# An antibody Fv against a DUF3168 protein

The starting design was an antibody Fv lying across helices, strands and loops of a DUF3168 domain-containing protein from Burkholderiales. The structures and binding effects described here, however plausible, were computed rather than measured.

Target sequence: MTLIESLQAVLQPLATGGSWYQVNTTEPAVTPYIVFARIPSPANVTLLGPSNLQNTRLQIDAYSRSVQELIALGDSIEAAMAAAGFTNVPLTQRDMYEPDTKLHRTSYEYSVWSTN

Starting design: VH: QVQLVQSGGEVKKPGASVKVSCKASGYIFLLYAISWVRQAPGQGLEWMGWILPIQGYTNYEQKFQGRVTMTTDTSTGTAYMELRSLTSDDTAVYYCARRYVEDGKPTARAVLGVWGQGTTVTVSS VL: DIQLTQSPDSLAVSLGERATINCKSSQSLFLKAFNKNALAWYQQKPGQPPKLLIYWASTRASGVPDRFSGSGSGTDFTLTISSLQAEDVAVYYCQQAYGSTATFGGGTKVDIK

Folding the sequences together gives this model.
Amino acid sequence: MTLIESLQAVLQPLATGGSWYQVNTTEPAVTPYIVFARIPSPANVTLLGPSNLQNTRLQIDAYSRSVQELIALGDSIEAAMAAAGFTNVPLTQRDMYEPDTKLHRTSYEYSVWSTN
Amino acid sequence: QVQLVQSGGEVKKPGASVKVSCKASGYIFLLYAISWVRQAPGQGLEWMGWILPIQGYTNYEQKFQGRVTMTTDTSTGTAYMELRSLTSDDTAVYYCARRYVEDGKPTARAVLGVWGQGTTVTVSS
Amino acid sequence: DIQLTQSPDSLAVSLGERATINCKSSQSLFLKAFNKNALAWYQQKPGQPPKLLIYWASTRASGVPDRFSGSGSGTDFTLTISSLQAEDVAVYYCQQAYGSTATFGGGTKVDIK
């Protein structure tokens, strides 16, 4: 099972609108929903560990029309990532509002580590 | 085989600090969280926090926030727990423990499968 | 903060009989992502570190005898020793492993009657 497949499996049940790699293509989008994607990584620590150790930096975005629902979804994401079978570290969290869709968004960044 | 070997027992005075070491072997040290758990004489288990050696990410129990520092030395595969401003209430056996792992199956980070032998810290005037 | 309450505090059971230990959580331990409850059980004998028995509320860790079983969901959980053996005299702890924190229950001492 790939990392992306593992993330999909972990995140999908957390939100009524499901989880989507890169973009939610449904119209109209069912809220709440999650979008996740790989983003550019900062410095790699492979010089300090095994040569087959890989880092993937992830952005996980939660969307909802309700701030209260979004906070509860964020707690669910944290709990799921803490129990996932892949090593991961939460990095940052940012709250935003999307005026075009009128959705609240919380963006989470994770560092994910695995061996080839 | 996975092993966690801890430093020897210590006697401290109130107000001092203690730093307990936990030498890990038999696995990729960077990938698995190490928790610290203490047990006062005749008492139950008390979780203090965990550290994930990769990037040094920590999560401390609220009671210890501000008094505990968990660190690692990745070159030696050693985890450390430092507890400051000791009182007699900190007299306990301190354990390190690694996250339980079973053949790629998901487990919660705080589930503890491998335990060190324990380090007795006695705080007395 | 998640609090765990174990009952009873101590239990005396005849050899070969069933021992039942309860653990109650102040909030649900159910993780939707895994369709499982984040509760573990540990055994601790005098002078030894704890030993993991059960995780995900009902899954036995490797090498744990079949007489140990876990059950329950949400907030109410049970450890059962179906036929108590002499080597099972110990203190048993439940532990929540929900999210990024952990909490242990107060422990249940199991003795032979």

Binder residues are marked HC (heavy chain) or LC (light chain) and numbered sequentially along each chain. The HC loops covered the target's strand residues from N88 to W113 and the nearby loops, while CDR-H3 also reached the helix at target A82. The LC rested on a helical patch rich in alanine.

## The strand face and the helical patch

The first design combined HC Y57→R with LC G99→A. The tyrosine had rested on target V89 and P90, and the glycine had grazed target A79 and A82. Predicted affinity worsened. The arginine kept V89 but traded packing on P90 for a backbone hydrogen bond, and the alanine found no steady partner. Lost ring packing may have contributed.

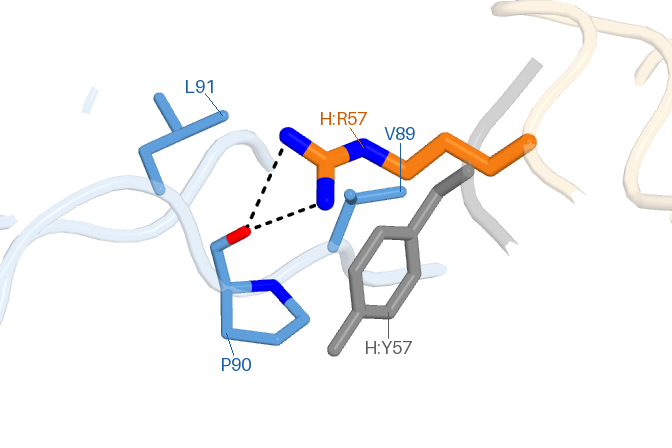
HC Y57→R beside target V89, P90 and L91, with the old side chain gray, the new one orange and the target blue. Throughout, dashed lines are the polar contacts of just the one model drawn; a bond that most other predictions lack is treated as absent in the text.

LC A33→V, at a residue nestled against target V10 and A80, came with LC G99→I. When the pair was modeled, the complex was greatly destabilized. No reliable pose emerged, perhaps because branched side chains crowded the helices.

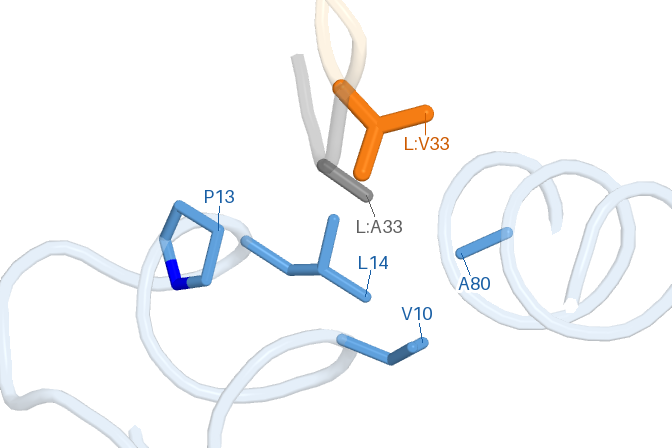
LC A33→V beside target V10, P13, L14 and A80.

Next came HC L30→I, HC Y57→L and LC Y98→F. The leucine had skimmed target L48, G49 and L53, the HC tyrosine had covered V89 and P90, and the LC tyrosine had leaned on A79. The predicted effect on binding was negative. HC I30 packed against target L48 and L53, and HC L57 kept both partners, but LC F98 only brushed A79. The added packing apparently did not make up for replacing the tyrosines.

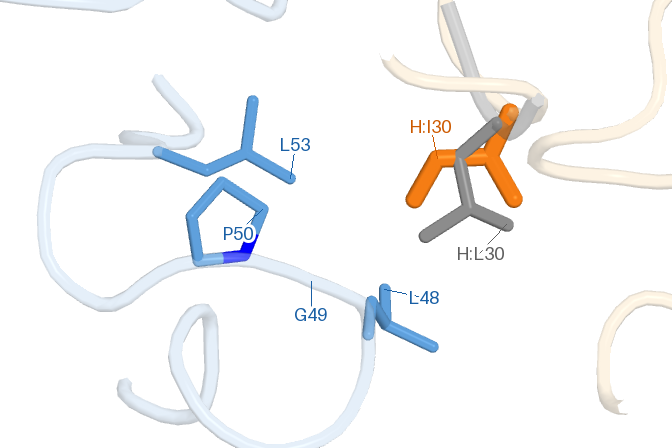
HC L30→I beside target L48, G49, P50 and L53.

## The polar contacts and CDR-H3

HC Q55→A was paired with HC R109→E. The glutamine had hydrogen-bonded to target S111 and W113, and the arginine to target N88 and the A82 backbone. The computed binding call was a large loss. The Fv could not be placed confidently, and either lost hydrogen bonds or the reversed charge could have been responsible.

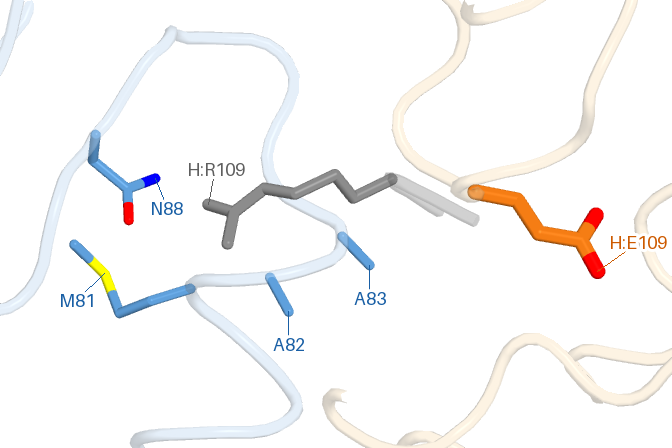
HC R109→E, laid onto the earlier design's pose, near target A82 and N88.

Another design joined HC Q55→F, at that same glutamine, to LC S100→Y, whose serine had hydrogen-bonded to target E78. Predicted affinity worsened sharply, with no dependable pose. Two bulky rings may have fitted poorly where smaller polar groups had been.

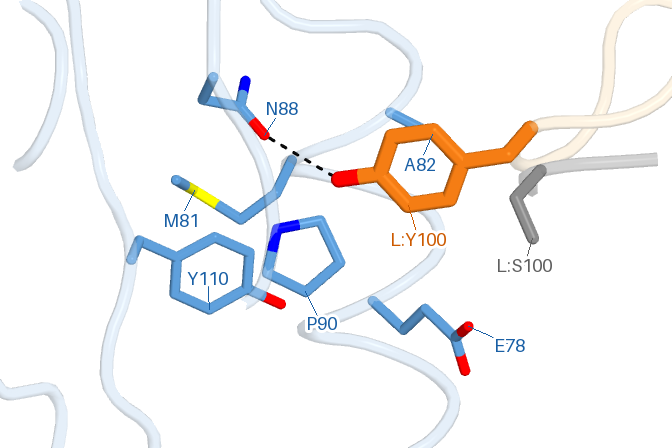
LC S100→Y near target E78, M81, A82 and Y110.

HC V101→P and HC G104→Q changed CDR-H3 residues that had lacked steady target contacts. When they were modeled, the complex was stabilized, and this became the working design in place of the starting one. HC Q104 only grazed target G85 and T87, and the proline had no steady partner. The contacts explained little, though either mutation might have stiffened the loop.

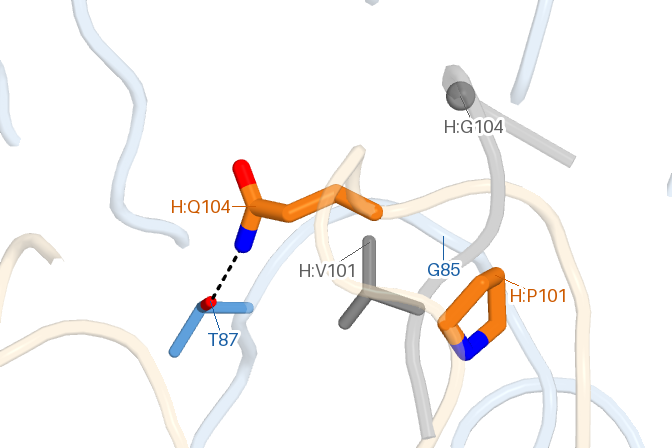
HC V101→P and G104→Q near target G85 and T87, with the old binder laid onto the new pose.

## The light chain against the helices

LC K32→Q and LC A33→F altered a lysine that had brushed target P13 and L14 and the alanine on target V10 and A80. The predicted effect on binding was strongly negative, and the pose was uncertain. As with valine, the larger residue at LC 33 may have lacked room.

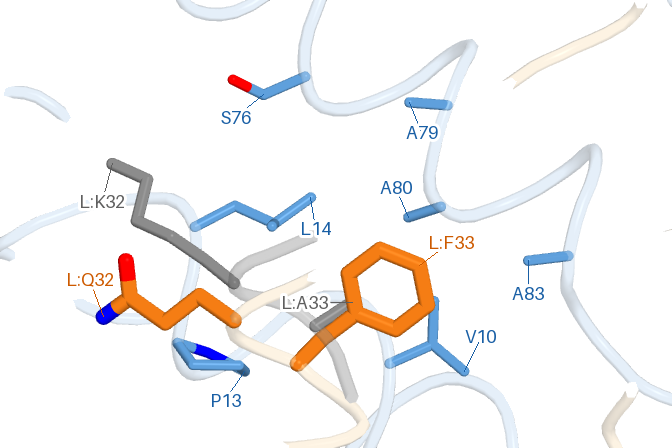
LC K32→Q and A33→F near target V10, P13, L14 and A80.

LC F34→I replaced a ring spanning target V10, A80, A83 and A84, while LC S100→N replaced the serine bonded to target E78. The computed call was a loss of binding. The asparagine kept that bond, but the isoleucine made only faint contact with V10 and A83. This suggested that the patch of small side chains needed a broad nonpolar cover.

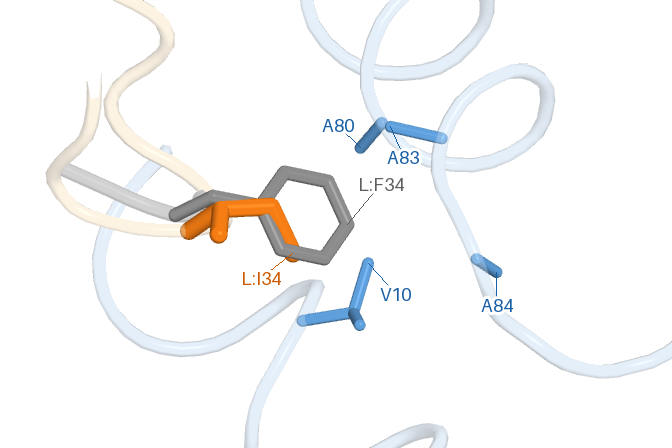
LC F34→I beside target V10, A80, A83 and A84.

## The heavy chain across the loops and strands

HC I28→E, HC R109→K and LC G99→V came together. The isoleucine had lain on target P50, the arginine had bonded to A82 and N88, and the glycine had skimmed A79 and A82. Predicted affinity fell steeply. The glutamate scarcely reached P50, the valine grazed A82, and the lysine kept the backbone bonds but lost the one to the N88 side chain. A charge beside the nonpolar proline was one plausible cost.

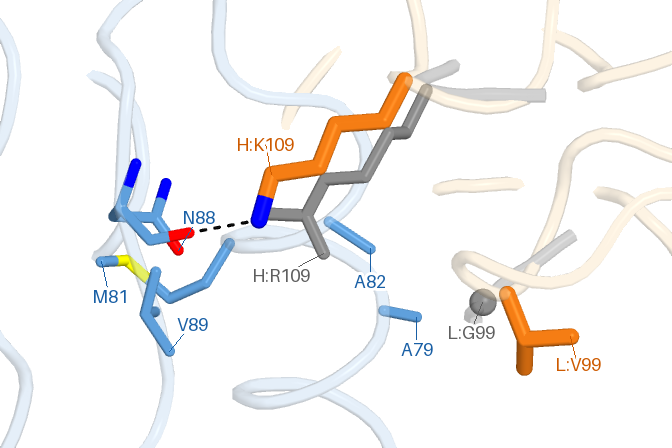
HC R109→K and LC G99→V near target A79, A82 and N88.

HC L52→V and HC R99→N shortened a leucine lying on target T87 and V89 and an arginine bonded to the target A84 backbone. In the model, the complex was greatly destabilized. No trustworthy pose remained, possibly because the shorter side chains could not reach their partners.

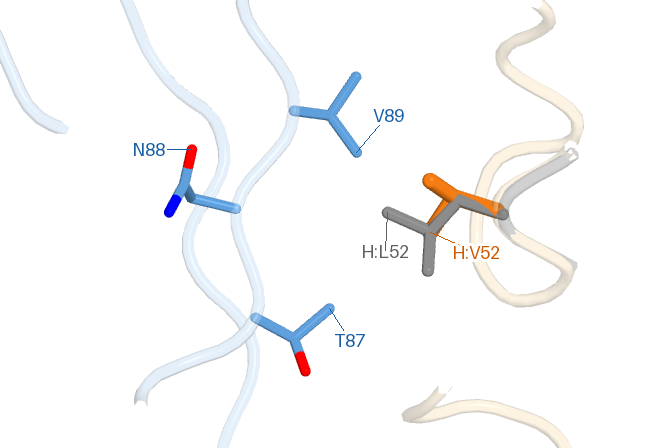
HC L52→V, laid onto the earlier design's pose, near target T87, N88 and V89.

The next design carried HC L31→W, HC I54→L and LC F34→Y. The leucine had touched target L53 and T87, the isoleucine W113, and the phenylalanine the helical patch. The expected effect on binding was strongly negative. The tryptophan added target P50 and T115, the new leucine kept W113, and the tyrosine bonded to the A80 and A84 backbone. However, HC Q55 lost both its bond and its packing with target W113, which may have outweighed these additions.

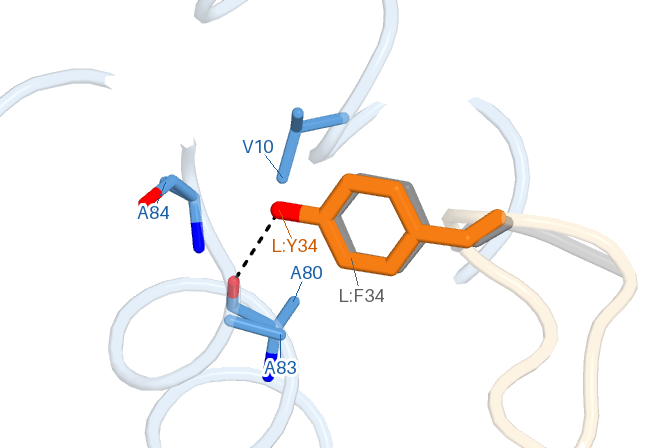
LC F34→Y beside target V10, A80, A83 and A84.

HC Q55→E, HC A108→G and HC R109→H followed. The glutamine had bonded to target S111 and W113, the alanine had brushed A82 and A83, and the arginine had held A82 and N88. The computed binding call was a gain, and all three entered the working design. HC E55 kept both hydrogen bonds and added packing on target V89, while HC G108 bonded backbone to backbone with target A83. HC H109 rested on target A82 but gave up N88. Glutamate plausibly preserved glutamine's reach while glycine let the loop settle closer, though no mutation was tested alone.

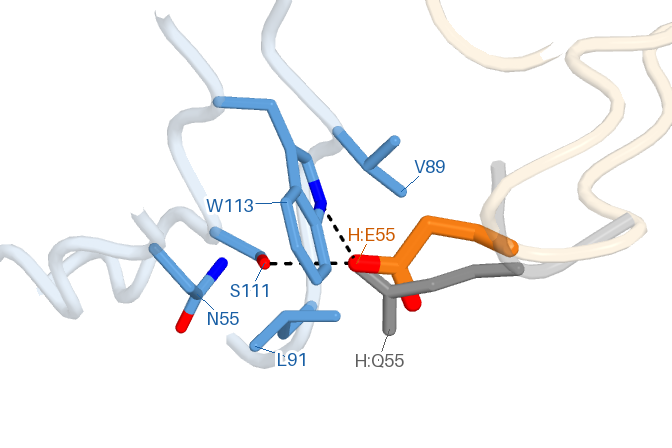
HC Q55→E beside target V89, S111 and W113.

HC I54→M and HC P106→Q changed residues that had rested on target W113 and on target A84 and G85, respectively. Predicted affinity worsened. The methionine kept W113 and the glutamine formed backbone bonds with target G85 and F86, but HC Q104 lost a bond to target T87. Removing the proline may have loosened the loop.

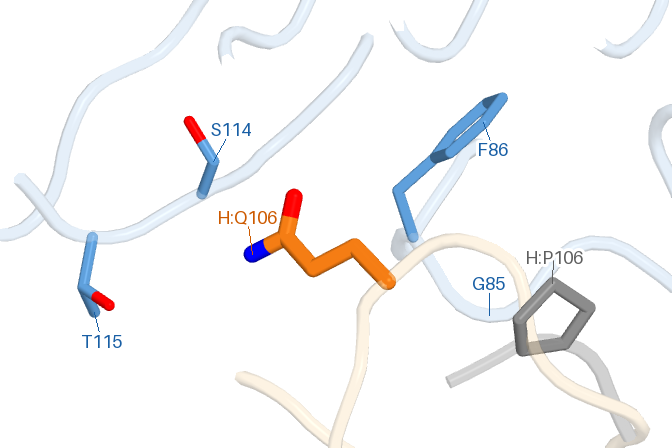
HC P106→Q near target G85 and F86, with the old binder laid onto the new pose.

HC Y32→N came with the reversion HC P101→V, and neither old residue had touched the target steadily. When these were modeled, the complex was stabilized, and both were kept. Neither new residue made steady contact, so the effect was probably indirect. HC R99 gained a bond to target T87 as HC Q104 lost its own, and HC H109 gained one to the target A82 backbone.

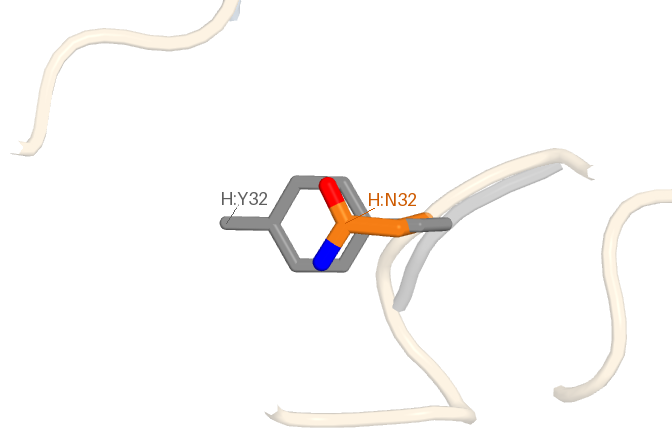
HC Y32→N, with no target residue close enough to be drawn.

## The whole interface

This last working design was the best overall and was predicted to bind far better than the start. It carried HC Y32→N, Q55→E, G104→Q, A108→G and R109→H, with the LC unchanged.

Final design: VH: QVQLVQSGGEVKKPGASVKVSCKASGYIFLLNAISWVRQAPGQGLEWMGWILPIEGYTNYEQKFQGRVTMTTDTSTGTAYMELRSLTSDDTAVYYCARRYVEDQKPTGHAVLGVWGQGTTVTVSS VL: DIQLTQSPDSLAVSLGERATINCKSSQSLFLKAFNKNALAWYQQKPGQPPKLLIYWASTRASGVPDRFSGSGSGTDFTLTISSLQAEDVAVYYCQQAYGSTATFGGGTKVDIK

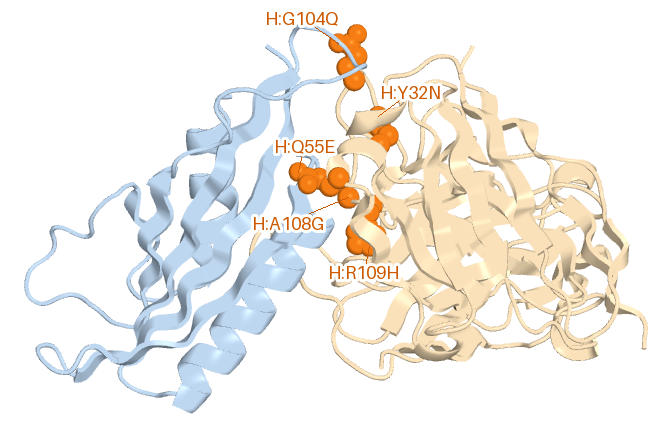
The final complex, with the target pale blue, the binder pale orange and side chains that differ from the start as orange spheres.

Because mutations came in groups, the preferences at single positions remained inferences. On the target's strands and loops, the predictions favored nonpolar packing from HC I28, L31, L52 and I54, a ring at HC 57, and glutamate or glutamine at HC 55 to bond with target S111 and W113. In CDR-H3 they favored a long hydrogen-bond donor at HC 99, proline at HC 106, and HC G108 with H109 against the helix backbone. On the helical patch they favored nonpolar LC L31, small residues at LC 33 and 99, and the rings of LC F34 and Y98.

The predictions disfavored enlarging those small LC residues, shortening HC L52 and R99, placing a charge against target P50, or removing the polar tip at HC 55. Added contacts alone did not ensure better predicted binding, particularly when established ones were lost.